How do you grip a protein surface made mostly of loops, where oily side chains sit among acidic groups and bare glycine backbone? That is the problem posed by this site on an NlpC/P60 family protein from Micrococcaceae, and our candidate is a 65-residue helical minibinder. Every structure and outcome here reflects a computer model's view of the interface, not a lab measurement.

Target: MSPLSNRVSSESGNIWDSAAASEAGTANGRILAFARSQLGAIQDCTVLGEGALRAAGVTGVGDESPESLMAFATPVSDPQPGDFVYYADGGMGFSHNAIYLGNGRAIHSGWNGNQTVEESVDVGSGPVYYRVNG

Starting binder: MSRETYIEQGTDKLLALAEERGIEMSREEAYEIAERVTDEVFEEQGPNGVDQYYYRDKLLEALDQ

Predicted structure:
Amino acid sequence: MSPLSNRVSSESGNIWDSAAASEAGTANGRILAFARSQLGAIQDCTVLGEGALRAAGVTGVGDESPESLMAFATPVSDPQPGDFVYYADGGMGFSHNAIYLGNGRAIHSGWNGNQTVEESVDVGSGPVYYRVNG
Amino acid sequence: MSRETYIEQGTDKLLALAEERGIEMSREEAYEIAERVTDEVFEEQGPNGVDQYYYRDKLLEALDQ
């Protein structure tokens, strides 16, 4: 018997829409959903990265730095939505990390002090992109 | 971000600020100040919500002492 995943209720606008299910089924999709859920949170940038790794199913994530977060990922030259972004300097003289949204945009925590906002990916020392294996 | 990482980054930032102002400071001196500032900021804001502007301002205050 095929339960909820194969039924779509036209009356409920349910969360089983194939786009939403497809996003939830990939590491980058889970990272994106998590990062979007964090907009408005008061937190530093590594809290965002730690939560994103955990949302992607990565184990062993502790209390990380922008640098150590990238050890859970692999550098990439063709960035995609959901990739991690590393900055040696986020614009304040401290290293920084963000989650890439595509189209030159990213979600940054620790922005304007400790805010979580959507902002340009082209900040500080410039982006270096990393992809999580899931 | 861990307490240890904030202290390391704060130490580096303090040394850079001291150099900009012509203040001679050893890494050990900067480390001790960054440790005190980090502990103060963690007590006031919690370890997960540190405001980087506030943290920088506390480092500058300590440097001006």

Each step edits the parent sequence, meaning the best binder so far, and is judged against it.

Problem: Should we expect lysine 13 to leucine, with tyrosine 53 to phenylalanine, to boost binding?

Solution: Yes, a boost is predicted. In helix 1, Leu13 gives up lysine's hydrogen bond to the target's Met92 backbone but stays against Phe94. In helix 3, Phe53 keeps target Met92 and Asn112 and adds Trp111. Less polar side chains plausibly suit this oily patch, though the credit can't be divided. Both edits join the parent sequence.

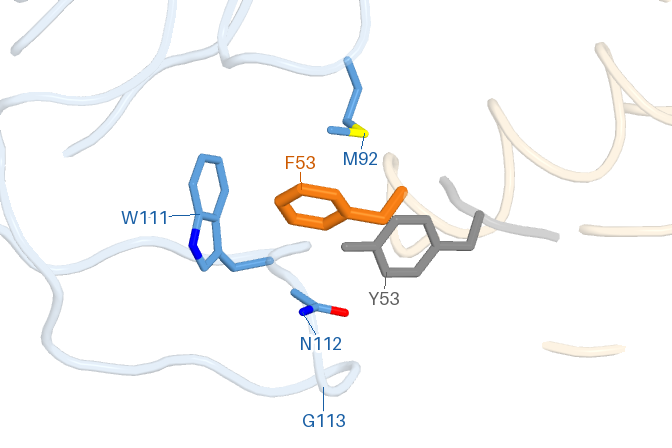
Tyrosine 53 to phenylalanine beside target Met92, Trp111 and Asn112, with the old side chain gray, the new one orange and the target blue. These views use one predicted model apiece and draw its polar contacts as dashes; some don't hold up in repeat predictions, and the text doesn't count them.

Problem: Should aspartate 51 to asparagine be considered a gain-of-binding variant?

Solution: No, it loses heavily in the prediction. Asp51, in the loop before helix 3, hydrogen-bonds to the target's Asn114 backbone. Asn51 rests against Gly113 and Asn114 without that bond, suggesting that the charged carboxylate is the better acceptor here. The parent sequence stands.

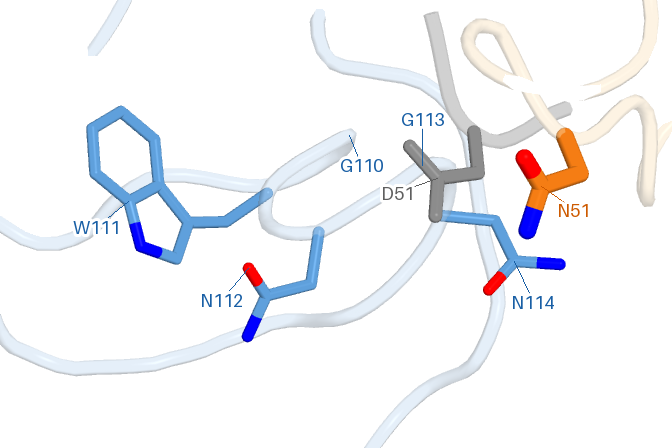
Aspartate 51 to asparagine, with target Gly113 and Asn114.

Problem: Does valine 50 to aspartate gain or lose affinity?

Solution: Predicted affinity falls sharply, and we discard the edit. Val50, in the same loop, only grazes target Asp44 and Gly110, yet the variant finds no reliable binding position. Valine may help shape the loop, a role its sparse contacts wouldn't reveal.

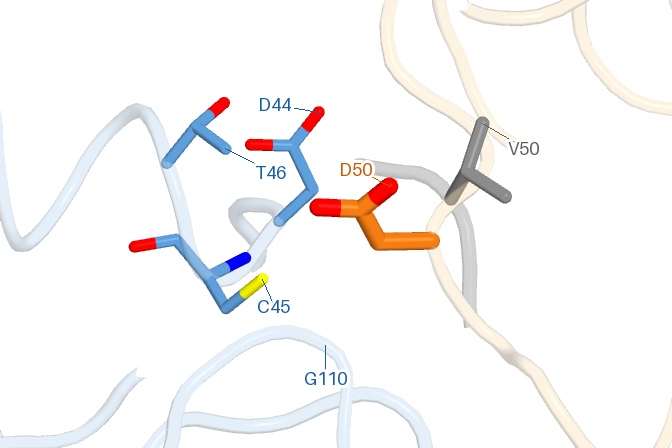
Valine 50 to aspartate laid onto the earlier pose, near target Asp44 and Gly110.

Problem: Glutamine 45 to aspartate plus arginine 56 to histidine: good idea or bad idea?

Solution: Bad idea by the model, with a steep drop. Gln45, in helix 2, brushes target Asn114, whereas Asp45 has no lasting contact. In helix 3, Arg56 lies against target Met92 and Phe94 and hydrogen-bonds to the Met92 backbone. His56, perhaps too short, keeps only the Met92 packing. Neither edit stays.

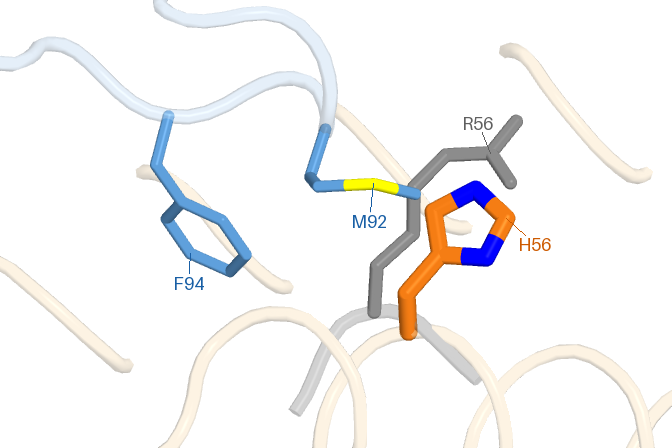
Arginine 56 to histidine, with target Met92 and Phe94.

Problem: Should we expect a boost from aspartate 51 to isoleucine with arginine 56 to asparagine?

Solution: No, expect a severe decline, and the pair is dropped. The model cannot place this binder confidently. Isoleucine can't accept a hydrogen bond from target Asn114, and asparagine lacks arginine's reach toward Met92, so two anchors may fail together.

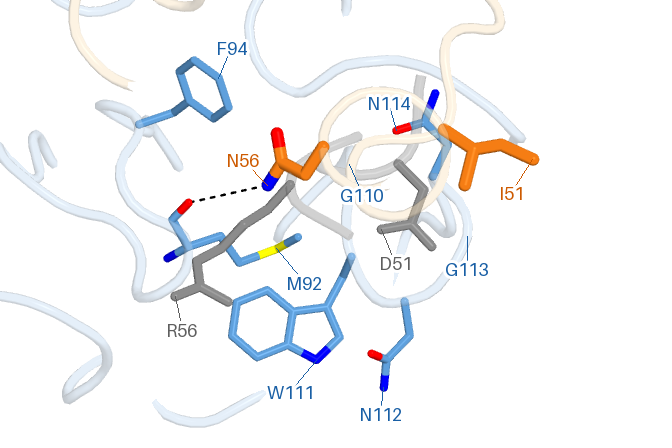
Aspartate 51 to isoleucine and arginine 56 to asparagine, with target Met92, Phe94 and Asn114.

Problem: Does methionine 1 to phenylalanine, with glutamine 52 to methionine, count as a gain-of-binding variant?

Solution: No, it is predicted to lose binding. At the binder's tip, Phe1 packs against target Cys45, Thr46 and Pro66, but Met1's backbone bonds to Asp44 and Asp63 disappear. In helix 3, Met52 touches target Met92 and Phe94 but lacks Gln52's backbone bond to Gly110. New packing apparently doesn't repay the lost bonds, so the parent sequence remains.

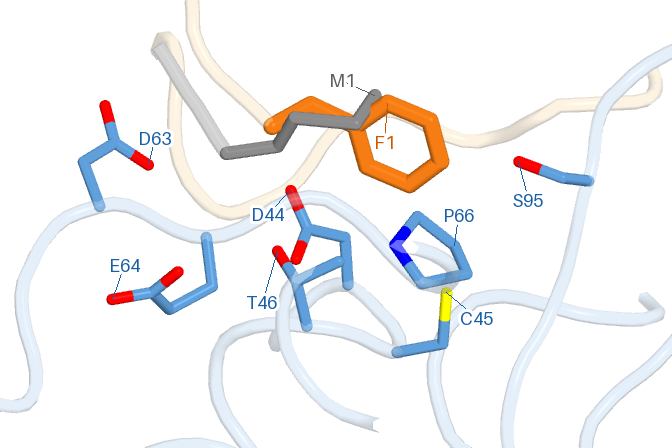
Methionine 1 to phenylalanine, with target Cys45, Thr46, Asp63 and Pro66.

Problem: Is affinity gained or lost with tyrosine 6 to leucine and tyrosine 55 to leucine?

Solution: It is lost, the model says. Tyr6, in helix 1, hydrogen-bonds to target Asp44, while Leu6, lacking a hydroxyl, leans on Phe94 instead. In helix 3, Leu55 meets that ring just as Tyr55 does. The missing bond is a plausible cause, though neither edit is tested alone. Both tyrosines stay.

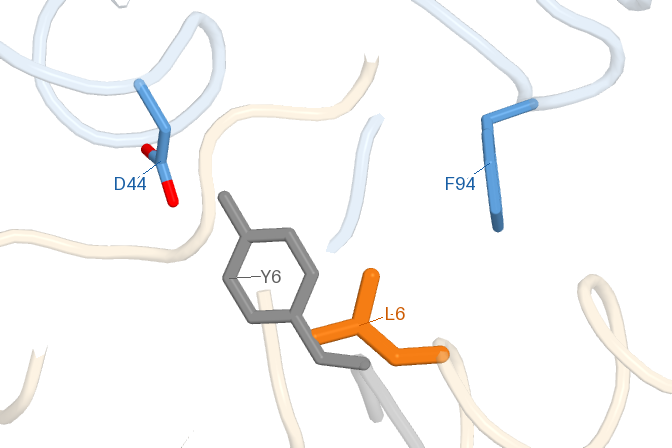
Tyrosine 6 to leucine, with target Asp44 and Phe94.

Problem: Is asparagine 48 to leucine, with glutamine 52 to tyrosine, a good idea for binding?

Solution: No, predicted binding plunges and no convincing complex forms. The binder's loop residue Asn48 packs against target Val47 and bonds backbone to backbone with Asp44, as Gln52 does with Gly110. Greasier or bulkier side chains may disturb this close approach. We keep neither.

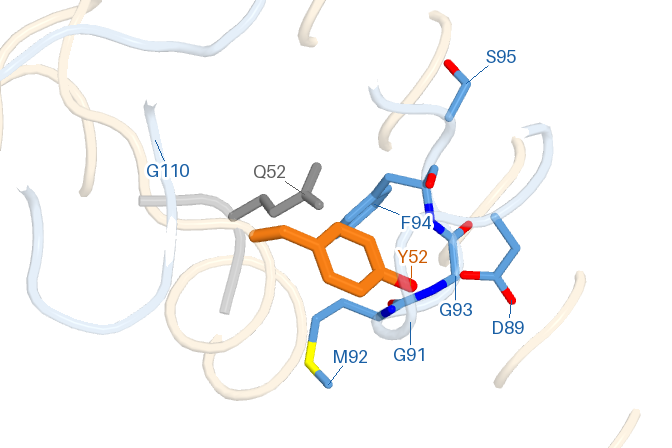
Glutamine 52 to tyrosine laid onto the earlier pose, near target Met92, Phe94 and Gly110.

Problem: Should we expect serine 2 to tyrosine to boost binding?

Solution: No, expect a large decline, so serine stays. Near the binder's tip, Tyr2 packs against target Asp63 and Glu64 and hydrogen-bonds to Ser68. However, binder residues 1 and 2 lose their backbone bonds to Asp63, and Tyr6 lets go of target Asp44. The big ring probably displaces the tip.

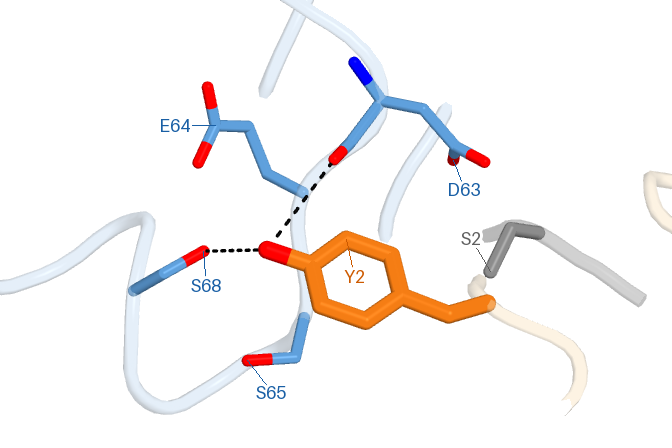
Serine 2 to tyrosine, with target Asp63, Glu64 and Ser68.

Problem: Should tyrosine 55 to tryptophan be considered a gain-of-binding variant?

Solution: No, its predicted binding is much weaker. Trp55 still meets target Phe94, but the binder's Leu13 and Leu59 lose touch with that ring, and Asp51 loses its bond to target Asn114. The larger indole may crowd its neighbors out. Tyrosine remains.

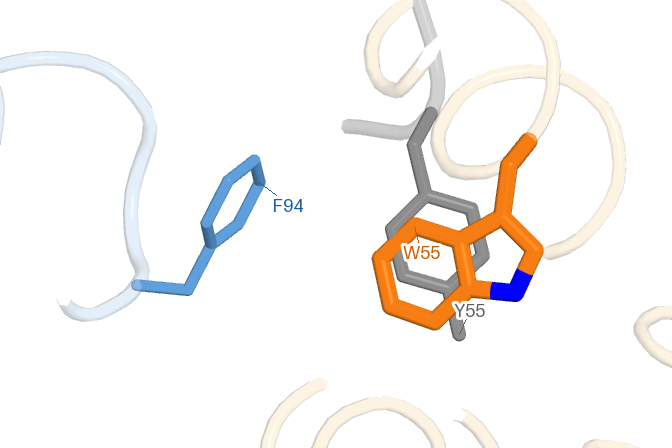
Tyrosine 55 to tryptophan, with target Phe94.

Problem: Does tyrosine 6 to histidine, with leucine 13 to glutamine, gain or lose affinity?

Solution: It loses a great deal in the model, which finds no dependable pose. Histidine may fall short of target Asp44, while glutamine puts a polar amide where leucine covers Phe94. Both helix 1 edits are discarded.

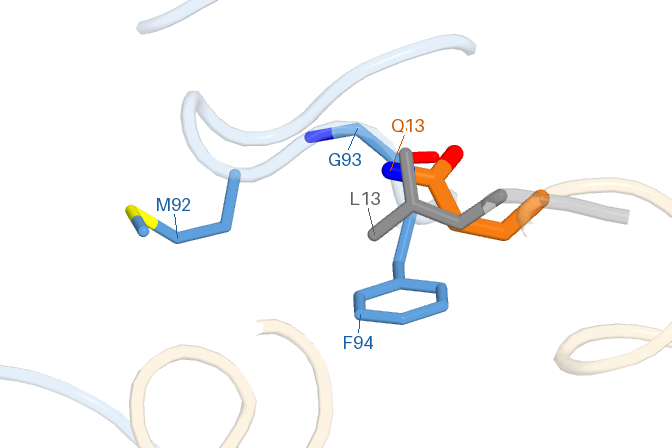
Leucine 13 to glutamine, with target Met92, Gly93 and Phe94.

Problem: Asparagine 48 to aspartate: good idea or bad idea?

Solution: Good idea, as predicted affinity rises. Asp48 keeps the same backbone bond to target Asp44 and the same packing against Val47, so its own contacts don't explain the gain. Nearby, binder Phe53 trades its packing on target Trp111 and Asn112 for a backbone bond to Trp111, hinting that the loop settles differently. Asp48 joins the parent sequence.

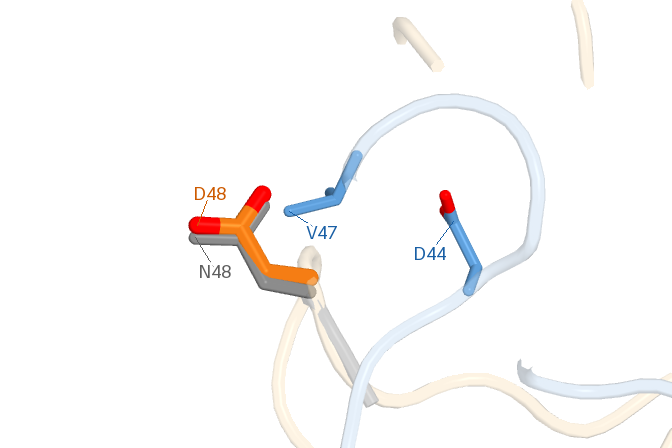
Asparagine 48 to aspartate, with target Asp44 and Val47.

Problem: Should we expect a boost from valine 50 to isoleucine with arginine 56 to proline?

Solution: No, expect a steep decline, with no trustworthy pose. Proline can't supply arginine's bond to target Met92 and tends to break helices, while isoleucine adds bulk to the loop. Either could be responsible, and neither is kept.

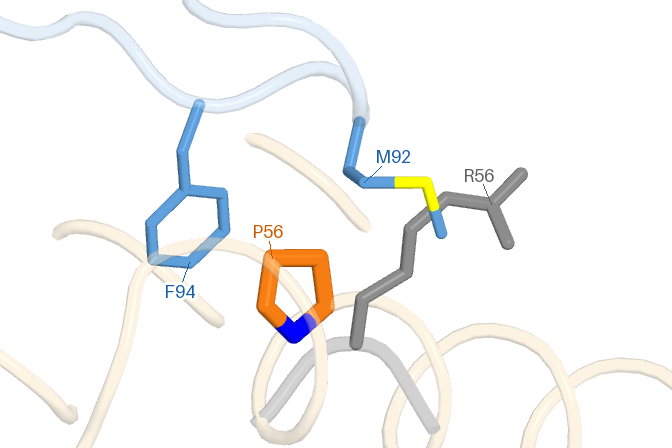
Arginine 56 to proline, with target Met92 and Phe94.

Problem: Is valine 50 to proline, with phenylalanine 53 to glutamate, a gain-of-binding variant?

Solution: No, it loses badly in the prediction. Pro50 grazes target Asn114 instead of Asp44 and Gly110, and binder Asp48 comes away from target Asp44 and Val47. Glu53 puts a charge against target Met92 and loses the backbone bond to Trp111. A reshaped loop and a missing ring may both cost something. The parent sequence holds.

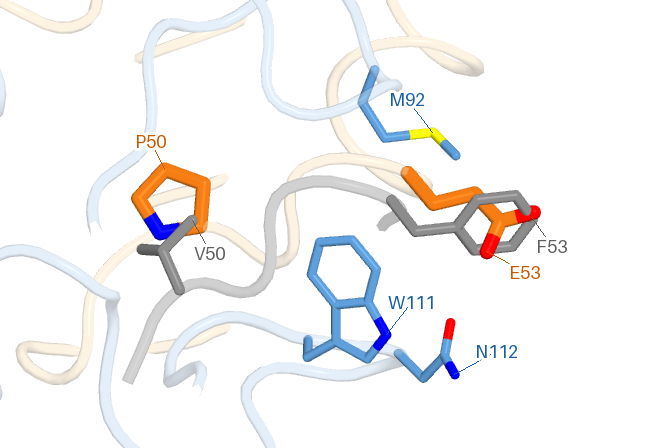
Valine 50 to proline and phenylalanine 53 to glutamate, with target Met92, Trp111 and Asn112.

Problem: Is affinity gained or lost with phenylalanine 53 to tyrosine and arginine 56 to tyrosine?

Solution: The model expects a loss, so we keep neither. Tyr53 packs against target Met92, Trp111 and Asn112 but lacks the backbone bond to Trp111. Tyr56 touches Met92 without arginine's hydrogen bond or its Phe94 contact. A stiff ring may be a poor substitute for that flexible arm.

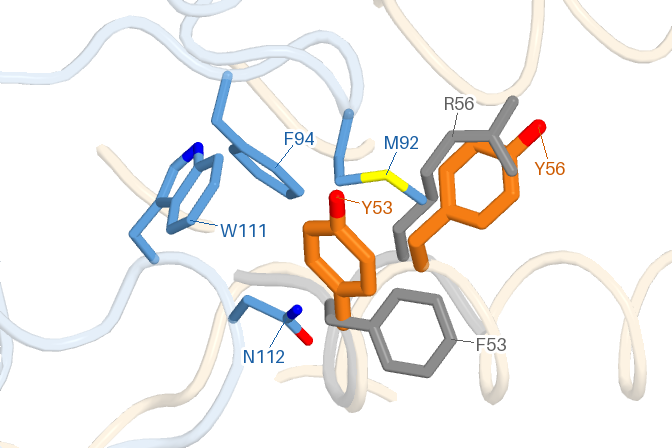
Phenylalanine 53 to tyrosine and arginine 56 to tyrosine, with target Met92, Phe94, Trp111 and Asn112.

Problem: Glutamine 9 to phenylalanine plus alanine 16 to serine: good idea or bad idea?

Solution: Good idea, with a rise in predicted affinity. In helix 1, Phe9 gives up glutamine's hydrogen bond to target Ser95 but spans Pro66 and Phe94, natural partners for an aromatic ring. Residue 16 has no lasting target contact before or after, which points toward Phe9 without proving it. Both edits carry forward.

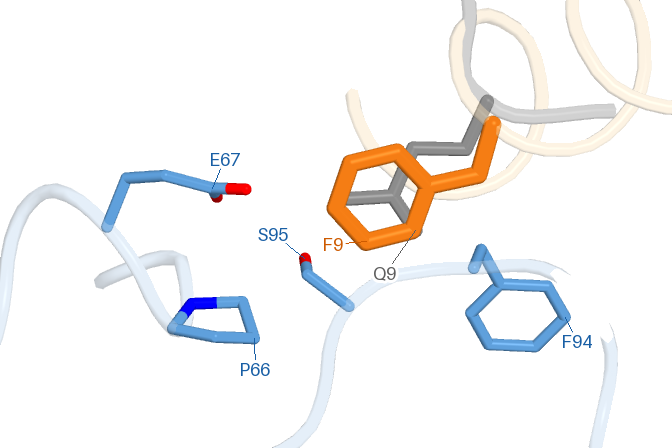
Glutamine 9 to phenylalanine, with target Pro66, Phe94 and Ser95.

Problem: Should we expect phenylalanine 53 to serine, with arginine 56 to methionine, to boost binding?

Solution: No, expect a major decline, and both are dropped. The binder shifts to another pose, with Ser53 bonding to target Arg54 and Met56 against target Phe34, Arg54 and Ala55. Removing both original side chains from target Met92 probably loosens its hold on the site.

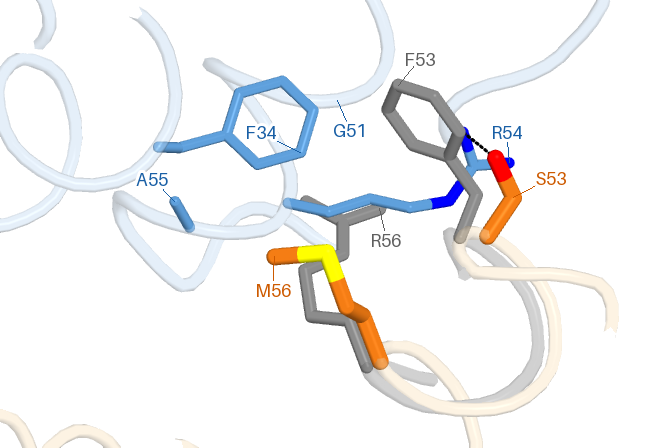
Phenylalanine 53 to serine and arginine 56 to methionine, with the old binder laid onto the new pose near target Phe34, Arg54 and Ala55.

The best design carries Phe9, Leu13, Ser16, Asp48 and Phe53. It is predicted to bind far better than the start, with a confidently modelled interface.

Final binder: MSRETYIEFGTDLLLSLAEERGIEMSREEAYEIAERVTDEVFEEQGPDGVDQFYYRDKLLEALDQ

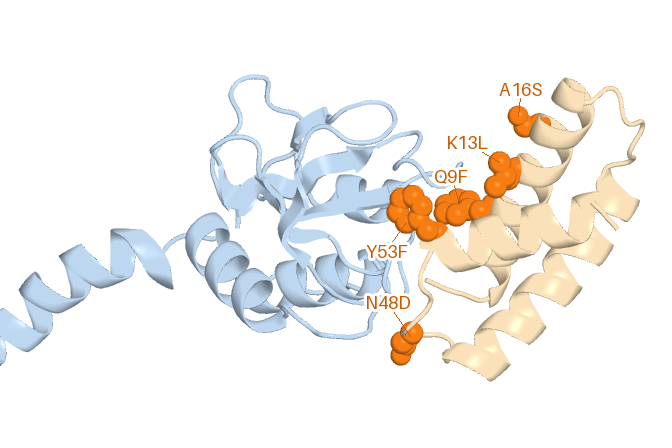
The final complex, with the target pale blue, the binder pale orange and the changed side chains as orange spheres.

So what does this target want? The predictions favor nonpolar cover around its Pro66, Met92, Gly93 and Phe94, supplied by the binder's Phe9, Leu13, Phe53 and Tyr55. They also favor Gln52, whose backbone bonds to target Gly110, and the long Arg56 against Met92, though those two are only ever edited alongside another position.

Around that patch, the model prefers well-placed hydrogen bonds: Met1 and a small Ser2 offering their backbone to target Asp63, Tyr6 and the Asp48 backbone meeting target Asp44, and an Asp51 carboxylate facing the target's Gly113 and Asn114. It argues against large rings at binder position 2, tryptophan at 55, small or charged residues at 53, removing the charge at 51, and disturbing Val50, however little that residue seems to touch.